The target is archaeal 50S ribosomal protein L14e: MFKPGLICRKTAGQEKGRVCIVLDVKDNLATIDGYVRKRKCNIGHLEPLASVELPNGASHEDILVLLEASGFKNGGIDKKKKAMKERWKKKSKAR

The starting binder is a nanobody: QVQLQESGGGLVQPGGSLRLSCAASGFTSSPLAMGWFRQAPGKEREFVAASIWKFGTTNYADSVKGRFTISTDNAKNTVYLQMNSLNSGDTAVYYCAAFTEEGLRSGGPSGYNYWGQGTQVTVSS

A model of the two together, with the target as the first chain:
Amino acid sequence: MFKPGLICRKTAGQEKGRVCIVLDVKDNLATIDGYVRKRKCNIGHLEPLASVELPNGASHEDILVLLEASGFKNGGIDKKKKAMKERWKKKSKAR
Amino acid sequence: QVQLQESGGGLVQPGGSLRLSCAASGFTSSPLAMGWFRQAPGKEREFVAASIWKFGTTNYADSVKGRFTISTDNAKNTVYLQMNSLNSGDTAVYYCAAFTEEGLRSGGPSGYNYWGQGTQVTVSS
């Protein structure tokens, strides 16, 4: 069941394949953070992988520690490659 | 320099038990987490268990939950993995690893940035 501390993989959207942790659930929306931008996400777009105990007031950095300490990676995309891709996107100011 | 030394591996019958130890030295500050990974021949290294010191919690791969227990002895800077009810799927080289703040900030795929040389566990049928 979707609840705070659930580790998930996104199954849709631009961040498909990236891992995150559920921070809160209201109806069919989960607040997520991790290797995704912090946002509300439809639970139908999340694949449960594992659970961790979520400390109160966890920062973004704390969420990354929980994910990596539990053996999860940024969907196989290293941070340097992601930064390079974002820099290429920024060169297109028409977008 | 940070060093991790595993011990306690060996040959064991199915259903048996082993206790792995990882002696850690050379840290200037406490790691964020200490963990165990394993690698069977021809397979990728996989997560087994972690003691997440920053939050005082532990986590386990689903395949070992209820059979393996990670623990620590802070006085000895040692991390243990108690492995019970072993089966042939547990045969692998087991690695101790440390997750530090430097590892968290690196551009690599994992925050675990220090690794031991490994200890062999073989479960014979």
């Amino acid at each position: 069941m979707f609840k705070p501390g659930l580790i998930c993989r996104k199954t849709a959207g631009q961040e498909k394949g990236r891992v995150c942790i559920v921070l809160d659930v209201k109806d069919n929306l989960a607040t997520i953070d991790g290797y995704v931008r912090k946002r509300k996400c439809n639970i139908g777009h999340l694949e449960p992988l594992a659970s961790v105990e979520l400390p109160n007031g966890a920062s973004h950095e704390d969420i990354l520690v929980l994910l990596e300490a539990s053996g999860f990676k940024n969907g196989g995309i290293d941070k340097k490659k992601k930064a390079m891709k974002e820099r290429w996107k920024k060169k297109s100011k028409a977008r | 320099q940070v060093q991790l030394q595993e011990s306690g591996g060996g040959l064991v019958q199915p259903g048996g038990s082993l206790r792995l130890s990882c002696a850690a030295s050379g840290f200037t500050s406490s790691p964020l987490a200490m963990g165990w990974f394993r690698q069977a021949p021809g397979k990728e290294r996989e997560f087994v268990a972690a003691s997440i010191w920053k939050f005082g919690t532990t986590n386990y791969a689903d395949s070992v939950k209820g059979r393996f227990t990670i623990s620590t002895d802070n006085a000895k800077n040692t991390v243990y993995l108690q492995m019970n009810s072993l089966n042939s799927g547990d045969t692998a080289v087991y690695y101790c690893a440390a997750f530090t703040e430097e590892g968290l900030r690196s551009g690599g795929p994992s925050g675990y940035n220090y690794w031991g040389q490994g200890t062999q566990v073989t479960v014979s049928s």

The site centers on a target helix, where hydrophobic V65, L66 and A69 lie among acidic E61, D62 and E68, with a strand and loops alongside. The nanobody meets it mainly through its CDR2 and CDR3 loops. All structures and outcomes here are computed, and none has been confirmed by experiment.

## Design 1: F55S, G111S

In CDR2, F55 covers target P55, D62, V65 and L66, while the backbone of G111 in CDR3 hydrogen-bonds to target E68. With serine at both, the nanobody is predicted to bind far worse. No reliable pose emerges, but serine is plausibly too small to replace the ring.

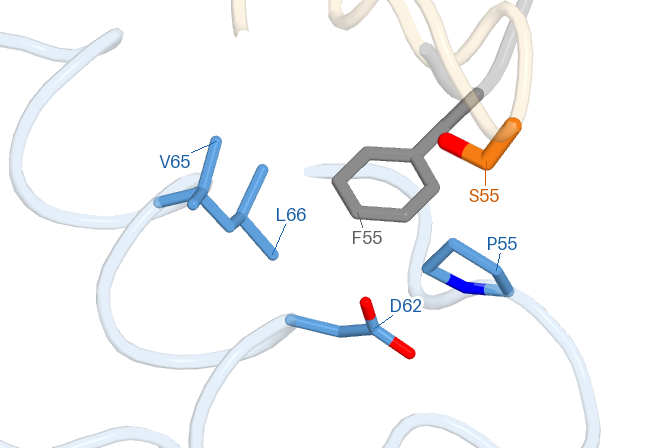
F55S beside target P55, D62, V65 and L66, with the old side chain gray, the new one orange and target residues blue. Here and below, any dashes link polar atoms that lie close in one sampled model; only those that persist from model to model count as bonds in the text.

## Design 2: L32W, F55R, P109N

Back on the starting nanobody, F55 changes along with L32 in CDR1, which rests on target V65, and P109 in CDR3, which grazes target K73. The trio underperforms badly in silico. Its placement is uncertain, though extra bulk and charge may both disturb the patch around target V65.

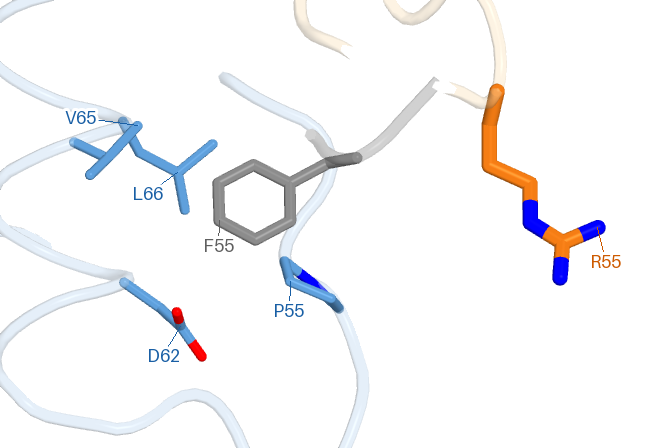
F55R overlaid on the earlier pose, with target P55, D62, V65 and L66.

## Design 3: I52V, S106P, Y112L

I52 in CDR2 and Y112 in CDR3 both touch target A69, and the tyrosine hydrogen-bonds to its backbone. Binder S106 has no lasting contact. These mutations are computed to be strongly unfavorable. Without a dependable pose, a loosened hold on target A69 is only a guess.

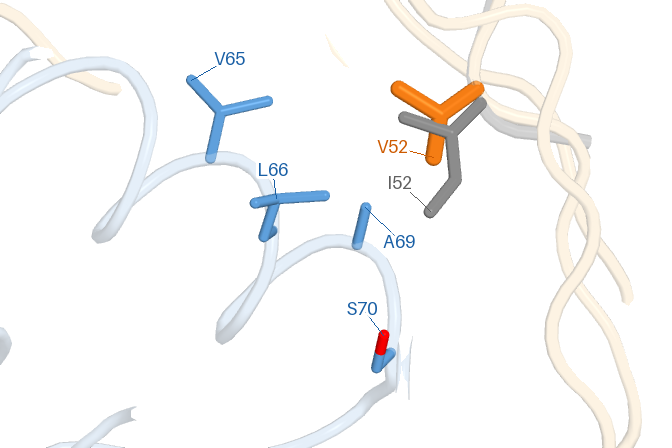
I52V overlaid on the earlier pose, with target V65, L66, A69 and S70.

## Design 4: I52F, F55N

Two hydrophobic CDR2 residues change: I52, against target A69, and F55, between target P55 and the helix. Predicted binding is far worse, and the starting nanobody remains the best design so far. The complex cannot be placed reliably, perhaps because one mutation crowds the helix while the other uncovers it.

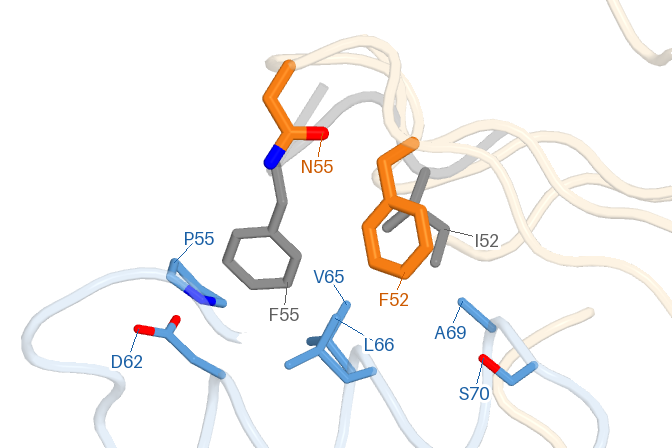
I52F and F55N overlaid on the earlier pose, with target P55, D62, V65, L66, A69 and S70.

## Design 5: F99L, E102V

In CDR3, F99 lies against target V65, E68 and A69, while E102 has no regular partner. The pair is predicted to bind better and is carried forward.

In a shifted pose, L99 still meets target E68 and A69, and V102 reaches target L64, V65 and E68. The backbones of binder G103 and G108 gain hydrogen bonds to target E68 and K73, though binder L104 loses its helix contacts. The smaller leucine may let the loop resettle.

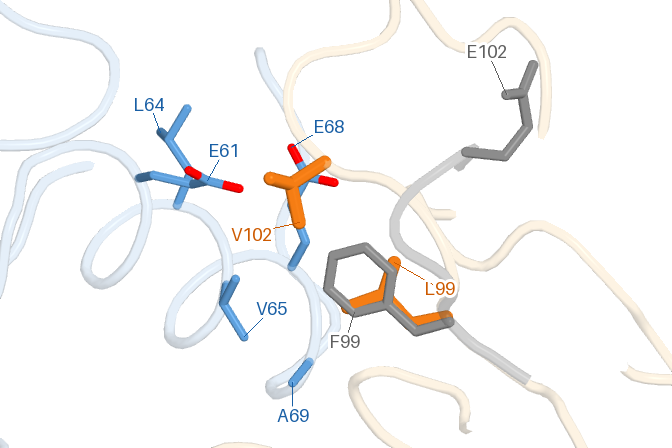
F99L and E102V with target E61, L64, V65, E68 and A69.

## Design 6: F55I, G111S

Binder F55 still covers its patch, while G111 now only brushes target E68, F72 and K73. This variant underperforms design 5 in silico. S111 gains a hydrogen bond to target E68, but I55 misses target V65 and binder G108 loses its bond to target K73. A branched chain may cover the patch less well than a ring.

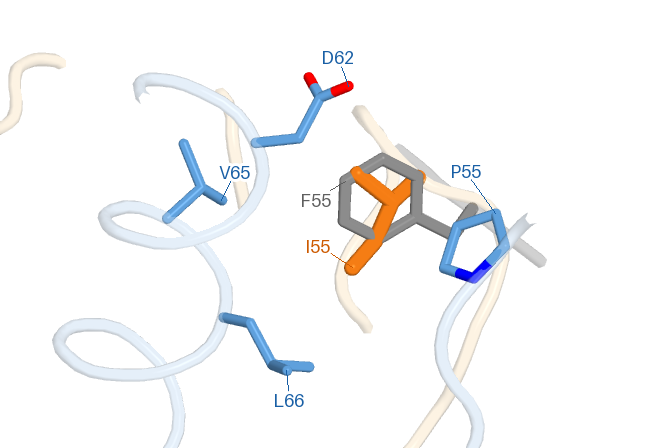
F55I with target P55, D62, V65 and L66.

## Design 7: V102E, S106G

Binder V102, which touches target L64, V65 and E68, returns to glutamate, and S106, at the edge of target K73, loses its side chain. Predicted binding is essentially unchanged, so design 5 stays. Neither new residue holds a contact. The valine's packing thus looks dispensable, hinting that F99L mattered more in design 5.

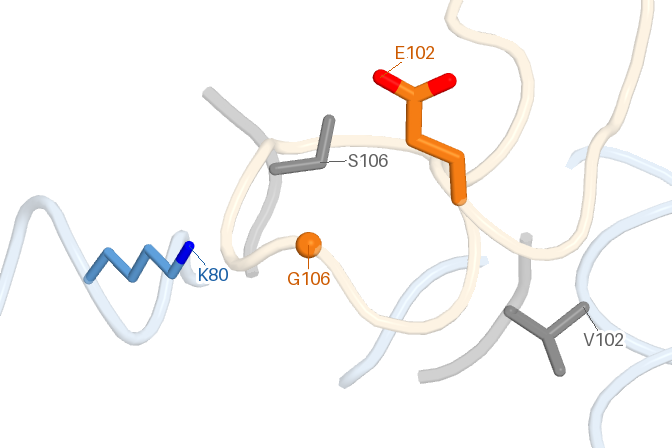
V102E and S106G with target K80, the old binder overlaid on the new pose.

## Design 8: I52F, V102F

Phenylalanine replaces both I52, on target A69, and V102, on target L64, V65 and E68. The result is computed to be highly unfavorable, with no trustworthy pose. Both designs containing I52F fare this way, suggesting limited room there, although neither tests it alone.

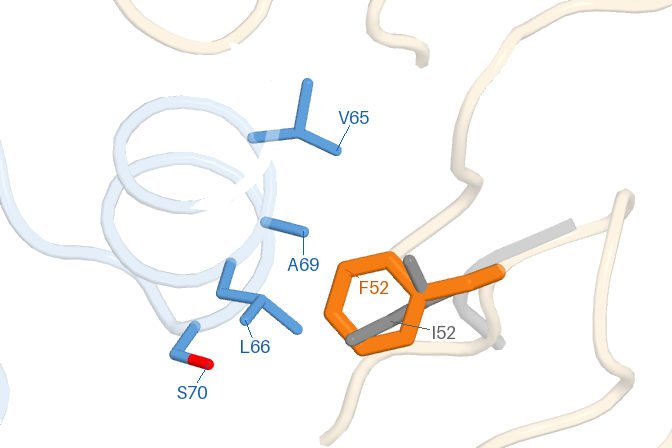
I52F overlaid on the earlier pose, with target V65, L66, A69 and S70.

## Design 9: F55Y, N59S, G111L

Binder F55 sits against target D62 and its hydrophobic neighbors. N59 in CDR2 touches target V52 and hydrogen-bonds to target S70 and the S51 backbone, while binder G111 skims the surface. The combination outperforms design 5 in silico and becomes the best design so far.

Y55 keeps the ring's contacts and adds a hydrogen bond to target D62. S59 preserves the asparagine's bonds, and L111 leans on target E68 and K73. The pose shifts, costing binder K54 its salt bridge to target D62, but binder T57 and T58 now bond to the backbone of target E53. The shorter serine may let CDR2 approach more closely, though no mutation can take sole credit.

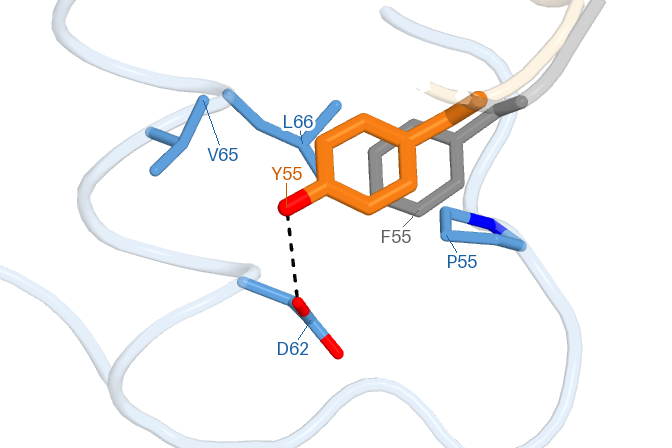
F55Y with target P55, D62, V65 and L66.

## Design 10: S59V, L104V

Binder S59 links target S51 and S70, whereas L104 in CDR3 has no stable contact. With two valines, the design is predicted to bind far worse than design 9. The pose moves, and V59 touches target V52 and S70 without hydrogen bonding. Since V104 remains unengaged, the missing hydroxyl is the likelier cause.

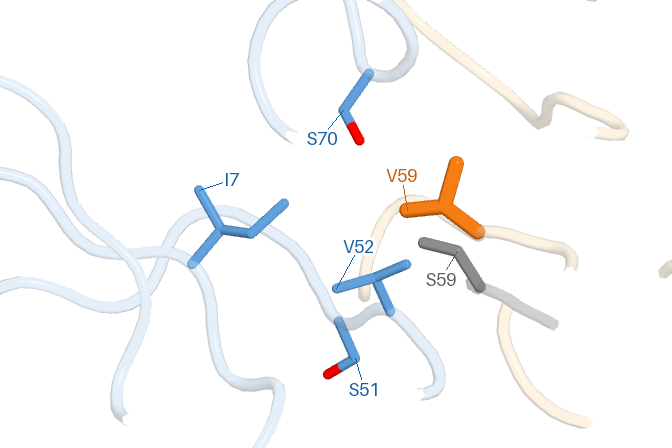
S59V with target I7, S51, V52 and S70.

## Design 11: Y55R, L104W

This time the idle L104 changes together with Y55, which spans target P55, D62, V65 and L66. Computed binding falls steeply. R55 forms a salt bridge with target D62 and bonds to the target N56 backbone, but leaves target V65 and L66. W104 settles on target L64, V65 and E68. These additions apparently cannot replace the tyrosine's hydrophobic coverage.

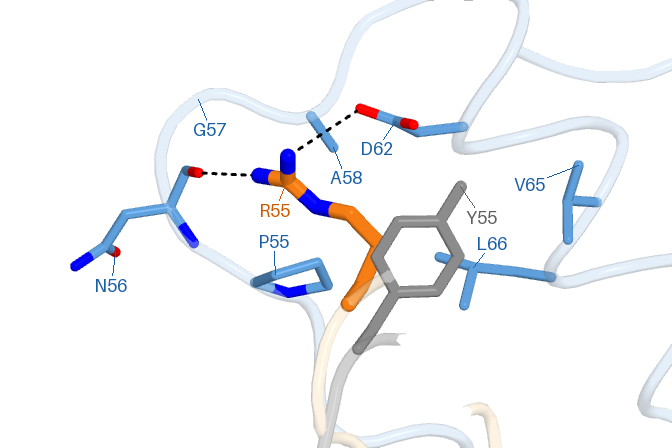
Y55R with target P55, N56, D62, V65 and L66.

## Design 12: Y55F, T57M, T58E

All three CDR2 residues make hydrogen bonds: Y55 to target D62, and T57 and T58 to the backbone of target E53. Replacing them is computed to be very unfavorable. Those bonds vanish in a shifted pose, as does the one from binder S59 to target S51. F55 and M57 still touch the target, so packing alone seems insufficient here.

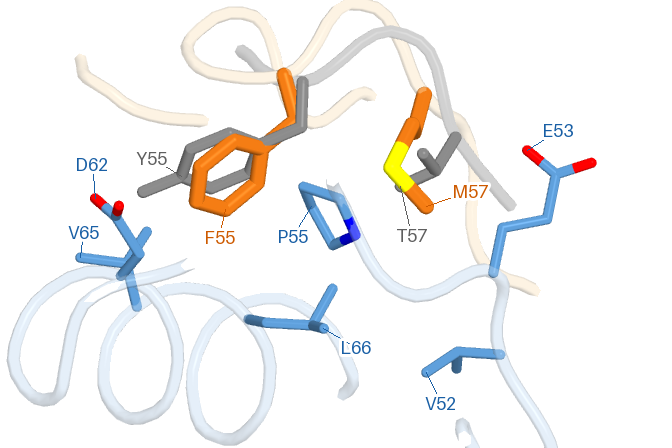
Y55F and T57M with target V52, E53, P55, D62, V65 and L66.

## Design 13: I52N, S59N, Y112K

Binder I52 now contacts target L66 and A69, S59 bridges target S51 and S70, and binder Y112 holds target A69. The variant underperforms design 9 by a wide margin in silico. No convincing pose results, but polar and charged replacements probably suit the nonpolar surface around target A69 poorly.

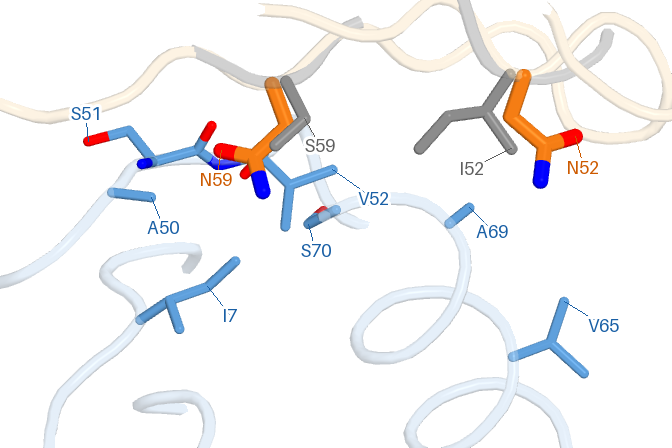
S59N and I52N overlaid on the earlier pose, with target S51, V52, V65, A69 and S70.

## Design 14: S59L, L111F

Larger side chains replace the bridging S59 and also L111, which lies along target E68 and K73. The pair is predicted to bind much worse. In an altered pose, L59 meets target V52, A69 and S70 without the serine's hydrogen bonds, and F111 only grazes target E68 and F72. Binder T57 also loses its bond to target E53, so leucine may be wedging CDR2 away.

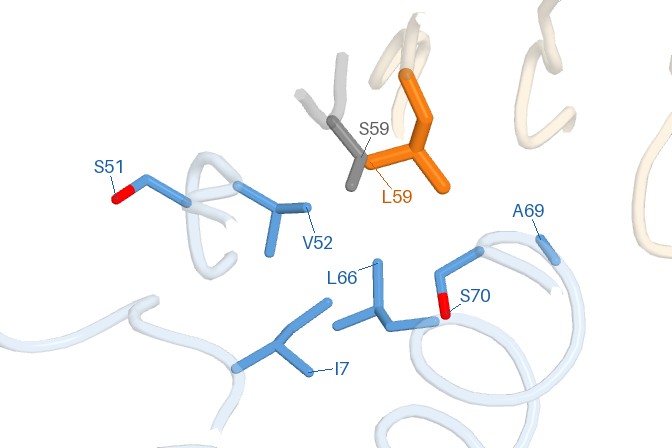
S59L with target I7, S51, V52, L66, A69 and S70.

## Design 15: S59N, Y112K

With I52 left intact, this design changes S59, bonded to target S51 and S70, and Y112, bonded to target A69. It is computed to be far less favorable than design 9. The pose shifts, N59 bonds to the target E53 backbone instead, and K112 finds no steady partner. Asparagine made the bridge in design 5, so losing the tyrosine may account for much of the drop.

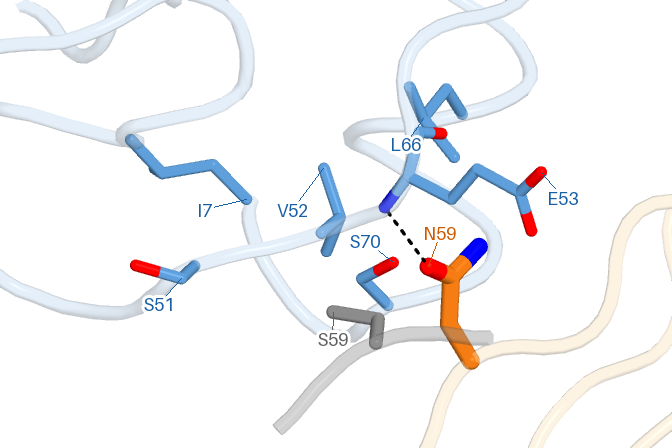
S59N with target I7, S51, V52, E53, L66 and S70.

## Design 16: L32I, S110L

Neither L32 in CDR1 nor S110 in CDR3 consistently touches the target in design 9. The new variant is predicted to bind better, and both mutations are kept. L110 rests against target V65, which I32 just brushes. The gain probably comes from covering this hydrophobic spot while leaving the CDR2 hydrogen bonds in place.

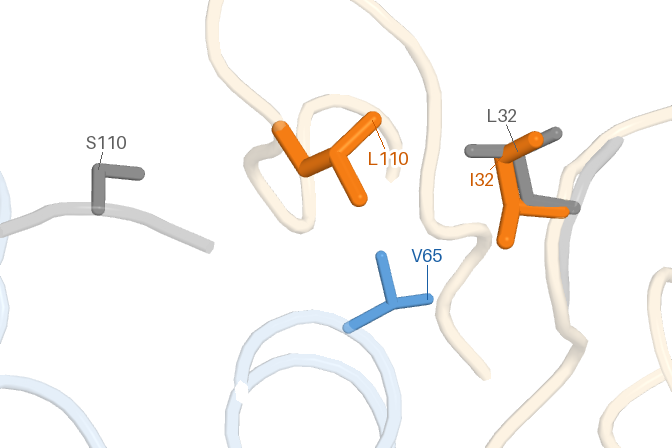
S110L and L32I with target V65, the old binder overlaid on the new pose.

## Design 17: S59G, L99W

Binder S59 gives up the side chain that joins target S51 and S70, while L99, on target E68 and A69, grows. The variant heavily underperforms design 16 in silico. G59 scarcely reaches target S51 and V52. In the shifted pose W99 gains target V65 but L110 loses it, so the ring may merely trade contacts while the serine's bridge disappears.

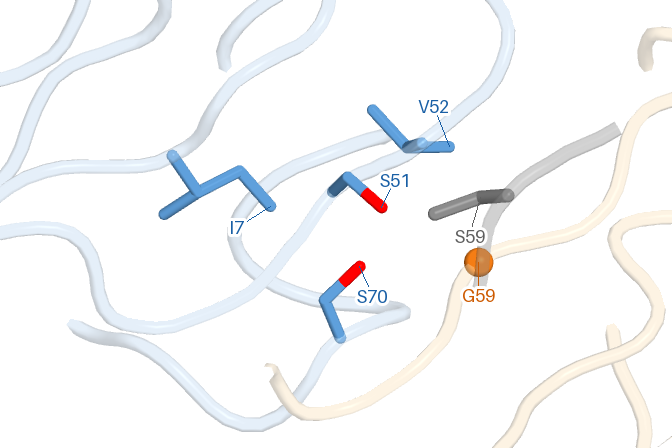
S59G with target I7, S51, V52 and S70.

## What this target wants

Design 16 is the best overall, predicted to bind far better than the start. It carries L32I, F55Y, N59S, F99L, E102V, S110L and G111L.

Its sequence is: QVQLQESGGGLVQPGGSLRLSCAASGFTSSPIAMGWFRQAPGKEREFVAASIWKYGTTSYADSVKGRFTISTDNAKNTVYLQMNSLNSGDTAVYYCAALTEVGLRSGGPLLYNYWGQGTQVTVSS

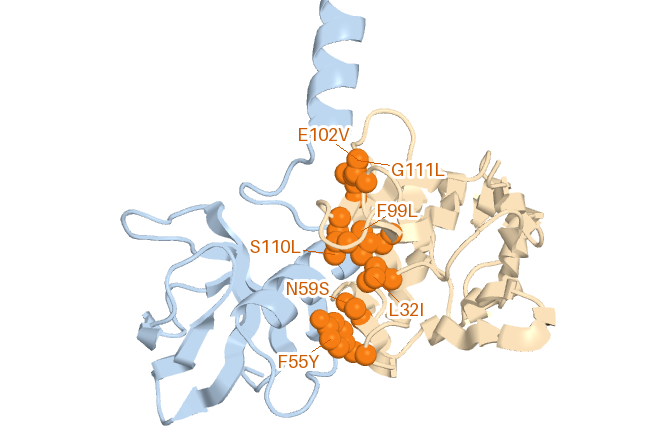
The final complex, with the target pale blue, the binder pale orange and side chains that differ from the start as orange spheres.

The predictions favor hydrophobic cover on the target helix. That means an aromatic ring at binder position 55, preferably tyrosine to reach target D62, and binder I52 and Y112 around target A69. Leucines at binder positions 99 and 110 extend the cover to target E68 and V65, while framework F37 and F47 meet target G71.

Along the neighboring strand, they favor close hydrogen bonding. A small polar serine at binder position 59 bridges target S51 and S70, and binder T58, Y60 and D62 pair backbone to backbone with target E53, S51 and L49. Binder position 102 appears more forgiving.

The predictions disfavor designs that remove the ring at binder position 55 or 112, replace I52, or put glycine or a hydrophobic residue at 59. Because mutations came in groups, these are inferred patterns, but a new contact elsewhere does not seem to make up for disturbing this core.